The binder covered a long helical face of EspC, a type VII excreted virulence factor from Clostridium. Aliphatic and aromatic side chains ran along this surface, bordered by acidic residues.

The target sequence was: MADTIKVSNELKNIANIIGEAAELVSNASKMYEQDFESFIGMYLGKAENDEKILANNFIKDLNTLSYFYGQAEYYVNYCLENLSAQDKEEAESYNANMV

The starting design was a three-helix minibinder of 94 residues: DPRRRRRRIIRRFFRVLRRFEDRIDLSDDGRELMEMIVDVLEDIFVEEFLGDDDDDEDEEEKYERVRRRSRRLAEEVADFIRRHRDRLRRRIRR

This is the structural model for those sequences.
């Protein structure tokens, strides 16, 4: 009982930190996109297609990372609900979804 | 032993994360950011959950310590993204 409670609290802290990372990256994606669109509006016609592609690729990267860390947070919370030895099955389930 | 169980859970979690690192389709900049985040998270969790034997610290104090380290992660992510923005702005201005 005490051991399970300590592990549960530690997993909760891990999930919270990962969830904060996901939210941080999501907010950063929105701010970066807004900042880029404002900047190219000021320099209308000067941004070449390559720079627009680079910015869009980075925004896509940020959104992908935010989603990835959101899934990691969900995985940790799933472990909290099932503290029995489910390590292989849980890892295999999330690996299949992320491959 | 609870420390052994904690160590096993944390190691398995980060092993899963690092396995997916190779399979996620990211640009070079996105991959660099992902590796930085995972490295920082692993350092936070290893240091906080595997090396802490202080029984006198209550849960609120432990949570606050972890929160301070999470703030460092937020600062490093913001720094990375700001540098990427500045590089792109310089390319446009050239």

All structures and binding outcomes were predicted by a computer model rather than measured. Each mutant was made from, and compared with, the best binder so far, termed the parent.

In A74L/R89L, both substitutions fell in binder helix 3, where Ala74 touched target Leu24, and Arg89 paired with target Asp35 and lay against Phe39. Predicted affinity decreased sharply. No reliable complex emerged, so contacts could not explain the loss.

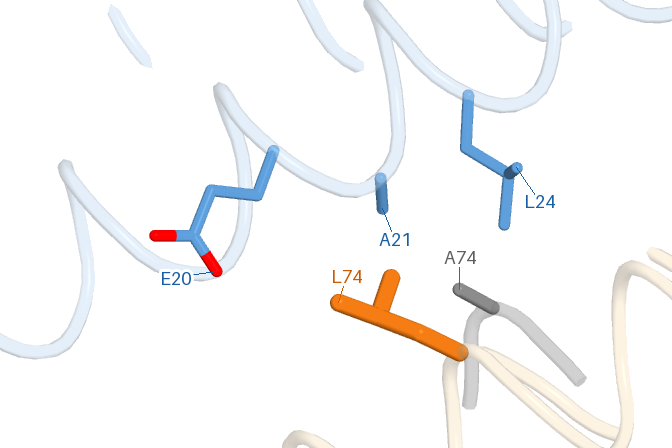
A74L near target Glu20, Ala21 and Leu24, with the old side chain gray, the new one orange and target residues blue. In every panel, a dashed line is a polar contact in that particular model; the text follows the consensus of the predictions, so the two can differ.

S70R/L88V replaced Ser70, which grazed target Ile17 and Glu20, and Leu88, which contacted target Phe36, Glu51, Leu54 and Ala55. Predicted binding was stronger, and this mutant became the parent. Arg70 formed a salt bridge with target Glu20, perhaps outweighing the shorter reach of Val88, which kept only Phe36 and Leu54.

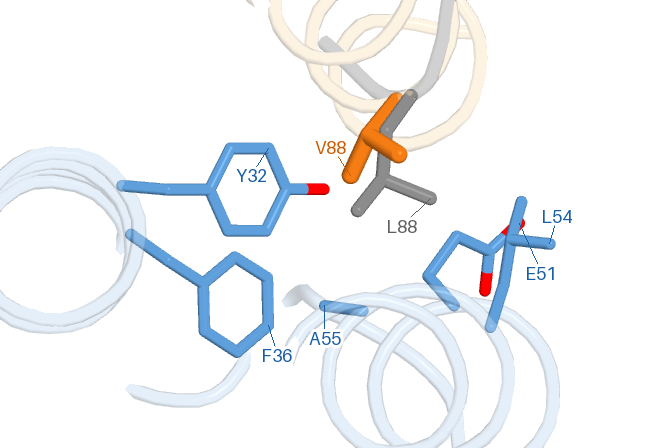
L88V among target Phe36, Glu51, Leu54 and Ala55.

Binder Ile81 sat among target Ala28, Tyr32, Phe58 and Leu62, and binder Ile92 against Phe39, Ala47 and Glu51. Changing both, in I81F/I92L, gave much lower predicted affinity. Phe81 lost target Tyr32, Leu92 lost Ala47, and the salt bridge from binder Arg89 disappeared, suggesting that the new shapes unseated helix 3.

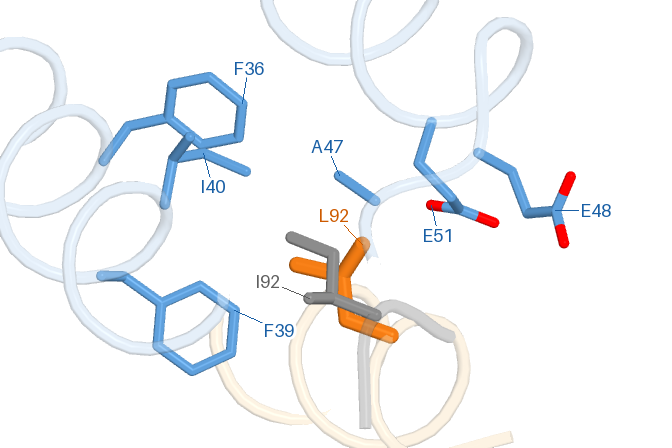
I92L near target Phe39, Ala47 and Glu51.

E21V/I81V shortened the same Ile81 and replaced Glu21, a helix 1 residue without a steady target partner. The pair was computed to be unfavorable. Val21 reached target Phe68 and Val81 gave up Leu62, changes that did not clearly account for the result.

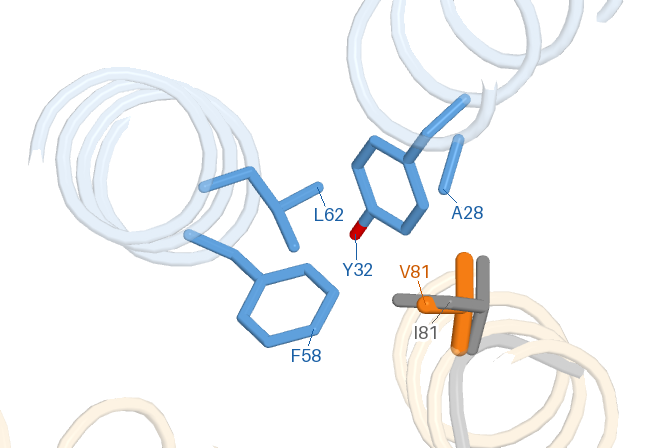
I81V among target Ala28, Tyr32, Phe58 and Leu62.

H84Y/R85F altered His84, which hydrogen-bonded to target Tyr32 and touched Leu54 and Phe58, and Arg85, which lay along target Tyr32 and Asp35. This mutant was expected to be a far weaker binder. It could not be placed with confidence, possibly because the larger rings crowded target Tyr32.

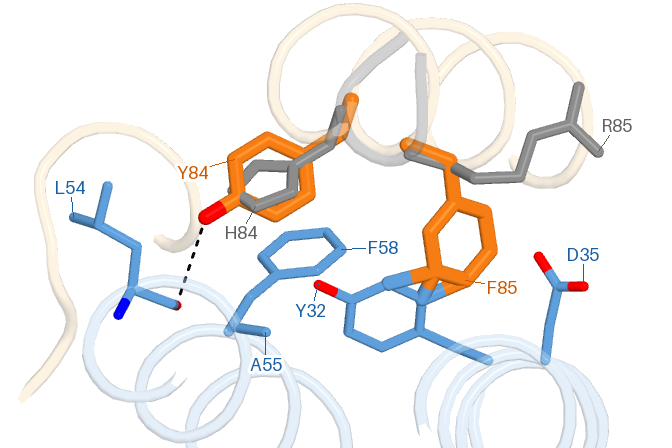
H84Y/R85F near target Tyr32, Asp35, Leu54 and Phe58.

E21Q/I81V returned to the binder's unengaged Glu21 and to Ile81 in its hydrophobic pocket. Predicted affinity increased, and both substitutions were carried forward. Gln21 met target Phe68, while Val81 retained Ala28, Tyr32 and Phe58. Only position 21 distinguished this mutant from E21V/I81V, so glutamine was preferred to valine, plausibly because a long, neutral polar chain could cover the ring while remaining hydrated.

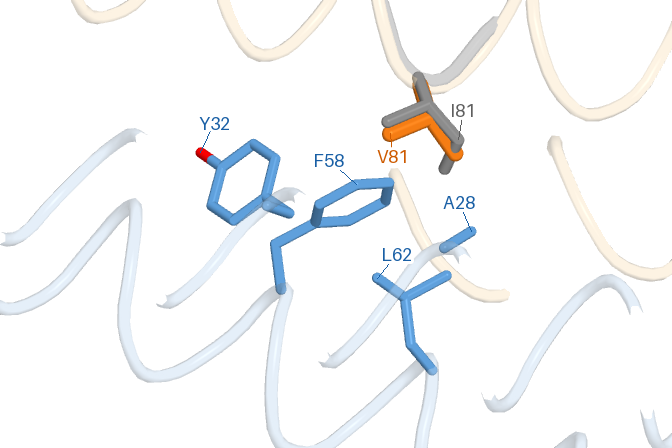
I81V beside target Ala28, Tyr32, Phe58 and Leu62.

Q21N/A74V shortened the amide resting on target Phe68 and enlarged the alanine facing target Leu24. Predicted binding was weaker. Both residues kept their partners, leaving the cause unclear, although asparagine and valine generally suit helices less well than the residues they replaced.

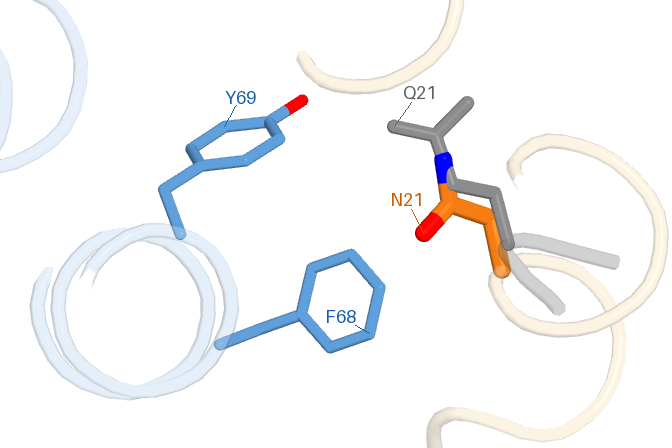
Q21N beside target Phe68 and Tyr69.

In I37P/R89H, the residues replaced were Ile37 of helix 2, against target Tyr69, and Arg89, the partner of target Asp35 and Phe39. Predicted affinity fell steeply. Pro37 touched target Ala21 and Tyr69, and His89 exchanged the salt bridge for a hydrogen bond. Helix distortion by proline or the lost charge could have been responsible.

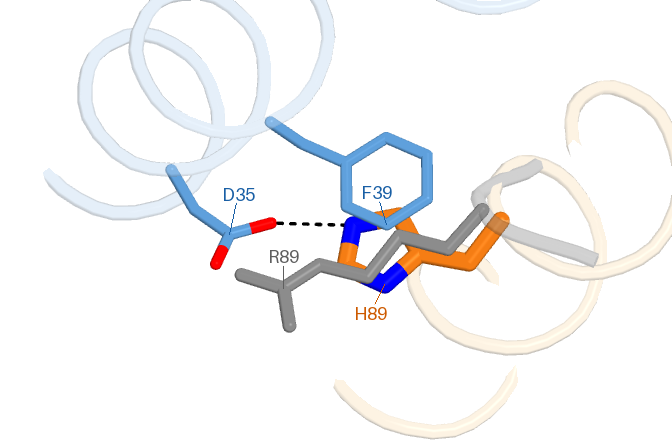
R89H beside target Asp35 and Phe39.

F45N/I92V removed a helix 2 ring from target Ile14, Ile17 and Ile18, and trimmed Ile92, then touching target Phe39, Tyr43, Ala47 and Glu51. Predicted affinity was essentially unchanged, and the parent stood. Asn45 held only target Ile14, whereas Val92 kept its partners and added Lys46. Either the ring was dispensable or the substitutions offset each other.

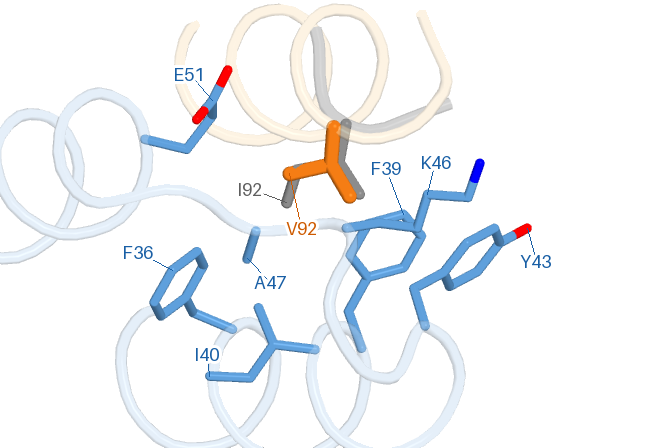
I92V among target Phe39, Tyr43, Lys46, Ala47 and Glu51.

Further along helix 2, E48I/F49L replaced Glu48, which scarcely reached target Ile17, and Phe49, which rested on target Ile14. The mutant was expected to be a stronger binder and became the parent. Both new side chains packed against target Glu10 and Ile14. Added hydrophobic cover, with one less negative charge near Glu10, probably helped.

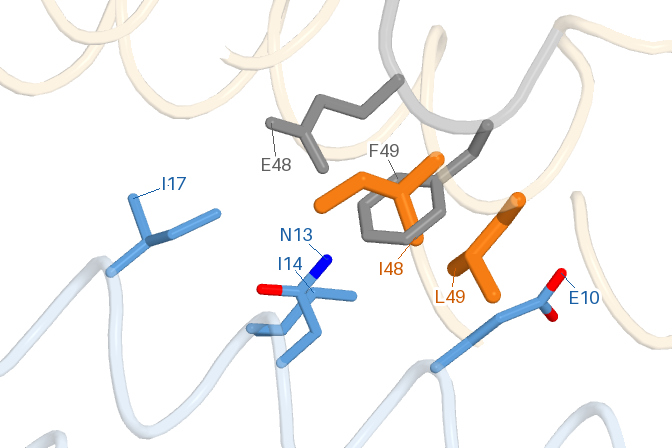
E48I/F49L near target Glu10, Asn13, Ile14 and Ile17.

S27T/M34K changed a loop serine hydrogen-bonded to target Asp61 and a helix 2 methionine touching target Leu65. Predicted binding hardly moved, and neither substitution was kept. Thr27 preserved the hydrogen bonds and added target Asn57, while Lys34 still met Leu65, presumably through its aliphatic stem.

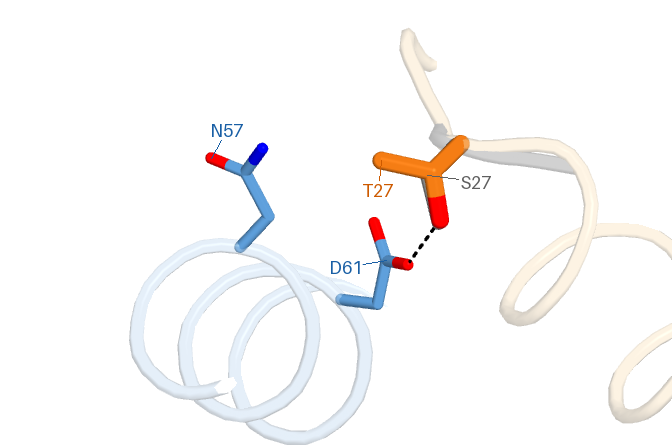
S27T beside target Asn57 and Asp61.

Binder Phe45 now covered target Ile14 and Ile18, and binder Arg91 lay across Glu51 and Leu54. Their replacement in F45W/R91P lowered predicted affinity. Trp45 kept both partners, but Pro91 lost target Leu54, and binder Ile48 left Ile14. Proline may have frayed helix 3, or tryptophan displaced its neighbor.

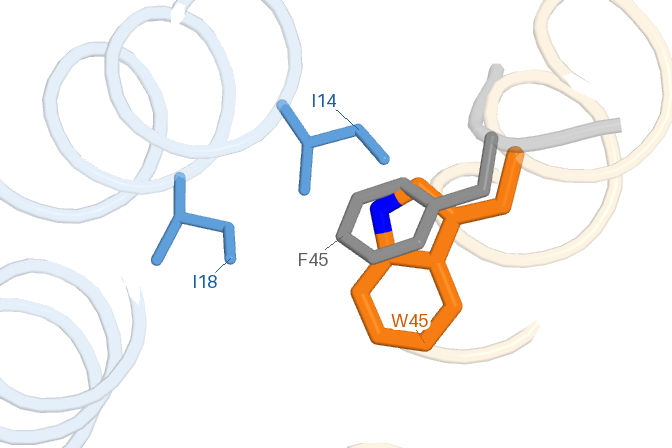
F45W beside target Ile14 and Ile18.

Q21L/H84G replaced Gln21, which in this parent touched target Phe68 and hydrogen-bonded to Tyr69, and His84, which hydrogen-bonded to target Tyr32 beside Leu54 and Phe58. The combination was computed to be highly unfavorable. No dependable binding mode was found, but the loss of both polar side chains and the flexibility of glycine were plausible causes.

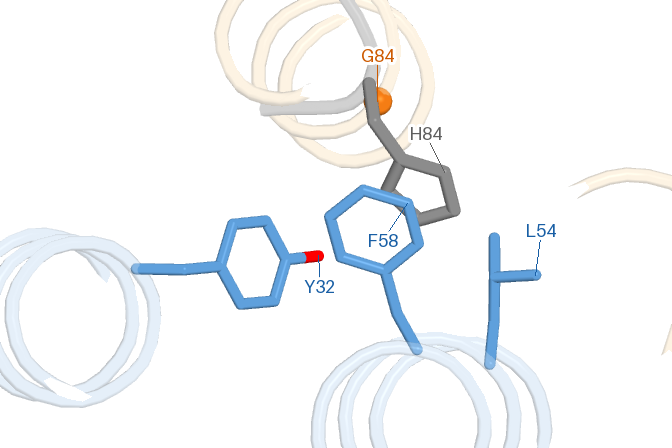
H84G near target Tyr32, Leu54 and Phe58.

I24L/R83D involved loop residue Ile24, against target Phe68, and binder Arg83, which made no lasting target contact. Predicted affinity stayed level, and the parent was retained. Leu24 still covered target Phe68 and Asp83 remained unengaged. A new salt bridge from binder Asp25 to target Lys60 brought no evident net gain.

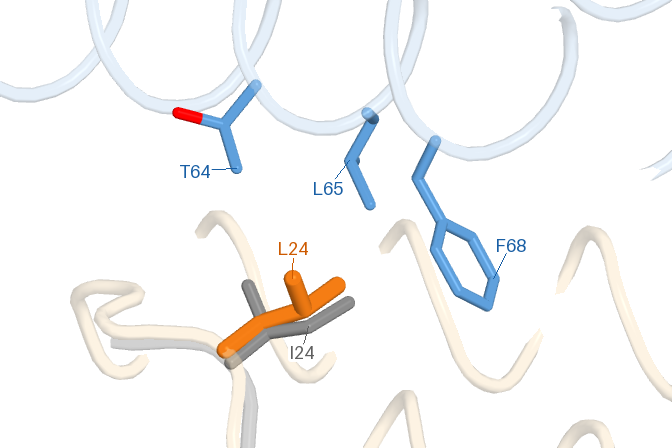
I24L near target Thr64, Leu65 and Phe68.

Near the binder's two ends, R5E/R93L replaced Arg5, paired with target Asp87, and Arg93, lying on target Phe39 and Tyr43. Predicted binding was similar, and the mutant was set aside. Glu5 lost the salt bridge, which thus seemed inessential, while Leu93 maintained contact with both rings.

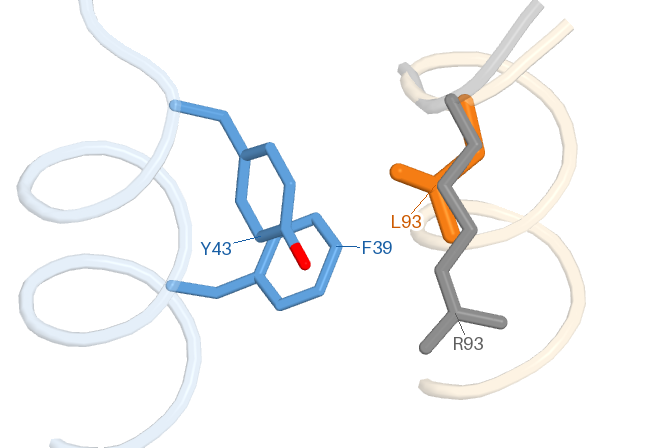
R93L beside target Phe39 and Tyr43.

P2I/L73I altered Pro2, next to target Asp3, and Leu73 of helix 3, seated on target Ala21 and Leu24. Predicted affinity decreased. Ile2 kept its partner, but Ile73 only brushed target Leu24, suggesting that branching close to the backbone cost it reach.

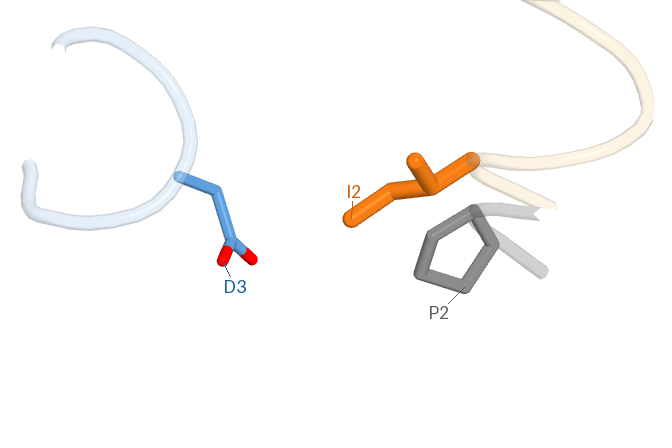
P2I beside target Asp3.

L26N/R89L replaced loop residue Leu26, nestled against target Asp61, Thr64 and Leu65, and Arg89, which engaged target Asp35 and Phe39. Predicted binding was much weaker. Asn26 retained only target Asp61, Leu89 lost the salt bridge, and binder Ile92 and Arg93 left target Phe39. Both the loop and the end of helix 3 appeared to loosen.

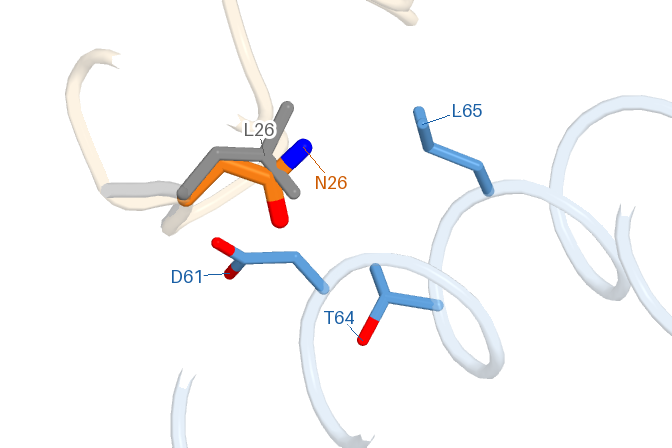
L26N near target Asp61, Thr64 and Leu65.

L73V/R91Q shortened Leu73, on target Ala21 and Leu24, and Arg91, on target Glu51 and Leu54. Predicted affinity was lower. Val73 scarcely met Leu24 and Gln91 lost Leu54, echoing Ile73 and Pro91 and hinting that reach mattered at either or both positions.

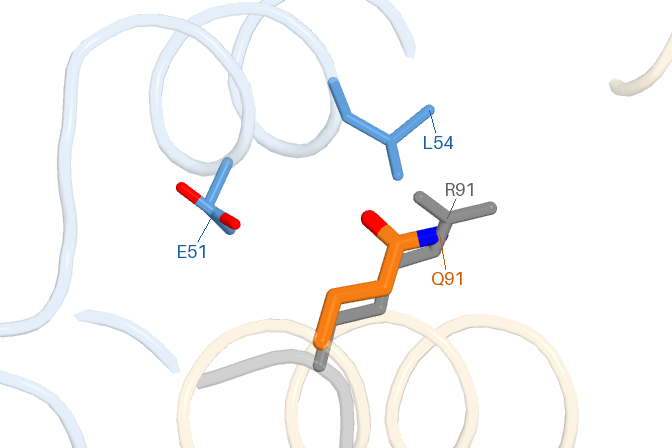
R91Q beside target Glu51 and Leu54.

The best design combined S70R/L88V, E21Q/I81V and E48I/F49L. Its interface was modelled with confidence, and its predicted affinity was far higher than that of the starting design.

Its sequence was: DPRRRRRRIIRRFFRVLRRFQDRIDLSDDGRELMEMIVDVLEDIFVEILLGDDDDDEDEEEKYERVRRRRRRLAEEVADFVRRHRDRVRRRIRR

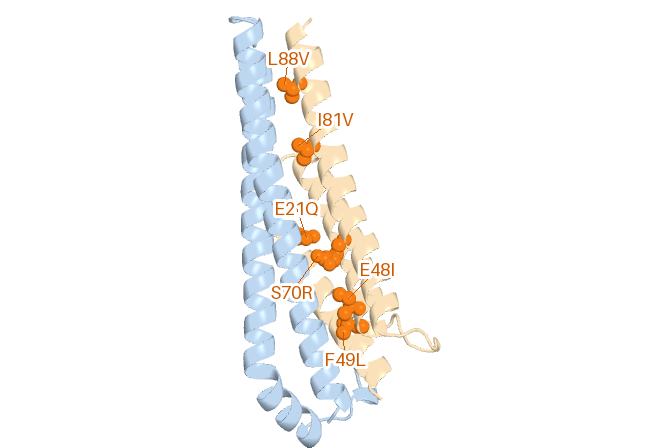
The final complex, with the target pale blue, the binder pale orange and side chains differing from the start as orange spheres.

Overall, the predictions favored hydrophobic cover along the target's face, flanked by polar partners, although paired substitutions left most individual roles inferred. In binder helix 3, this meant leucine at 73 for target Ala21 and Leu24, a small residue at 74, and compact aliphatic residues at 81, 88 and 92. It also meant histidine at 84 for target Tyr32, arginines at 70 and 89 for target Glu20 and Asp35, and a long side chain at 91 for target Leu54. Elsewhere, the preferred residues were glutamine at 21 for target Phe68 and Tyr69, leucine at 26 for target Thr64 and Leu65, and aliphatic residues at 48 and 49 over target Ile14. Binder positions 5, 24, 27, 34, 83 and 93 appeared to tolerate the changes tried. The predictions disfavored mutants that put proline or glycine into the helices, added bulk at 74, 81 or 84 and 85, placed β-branched residues at 73, or removed the positive charge at 89.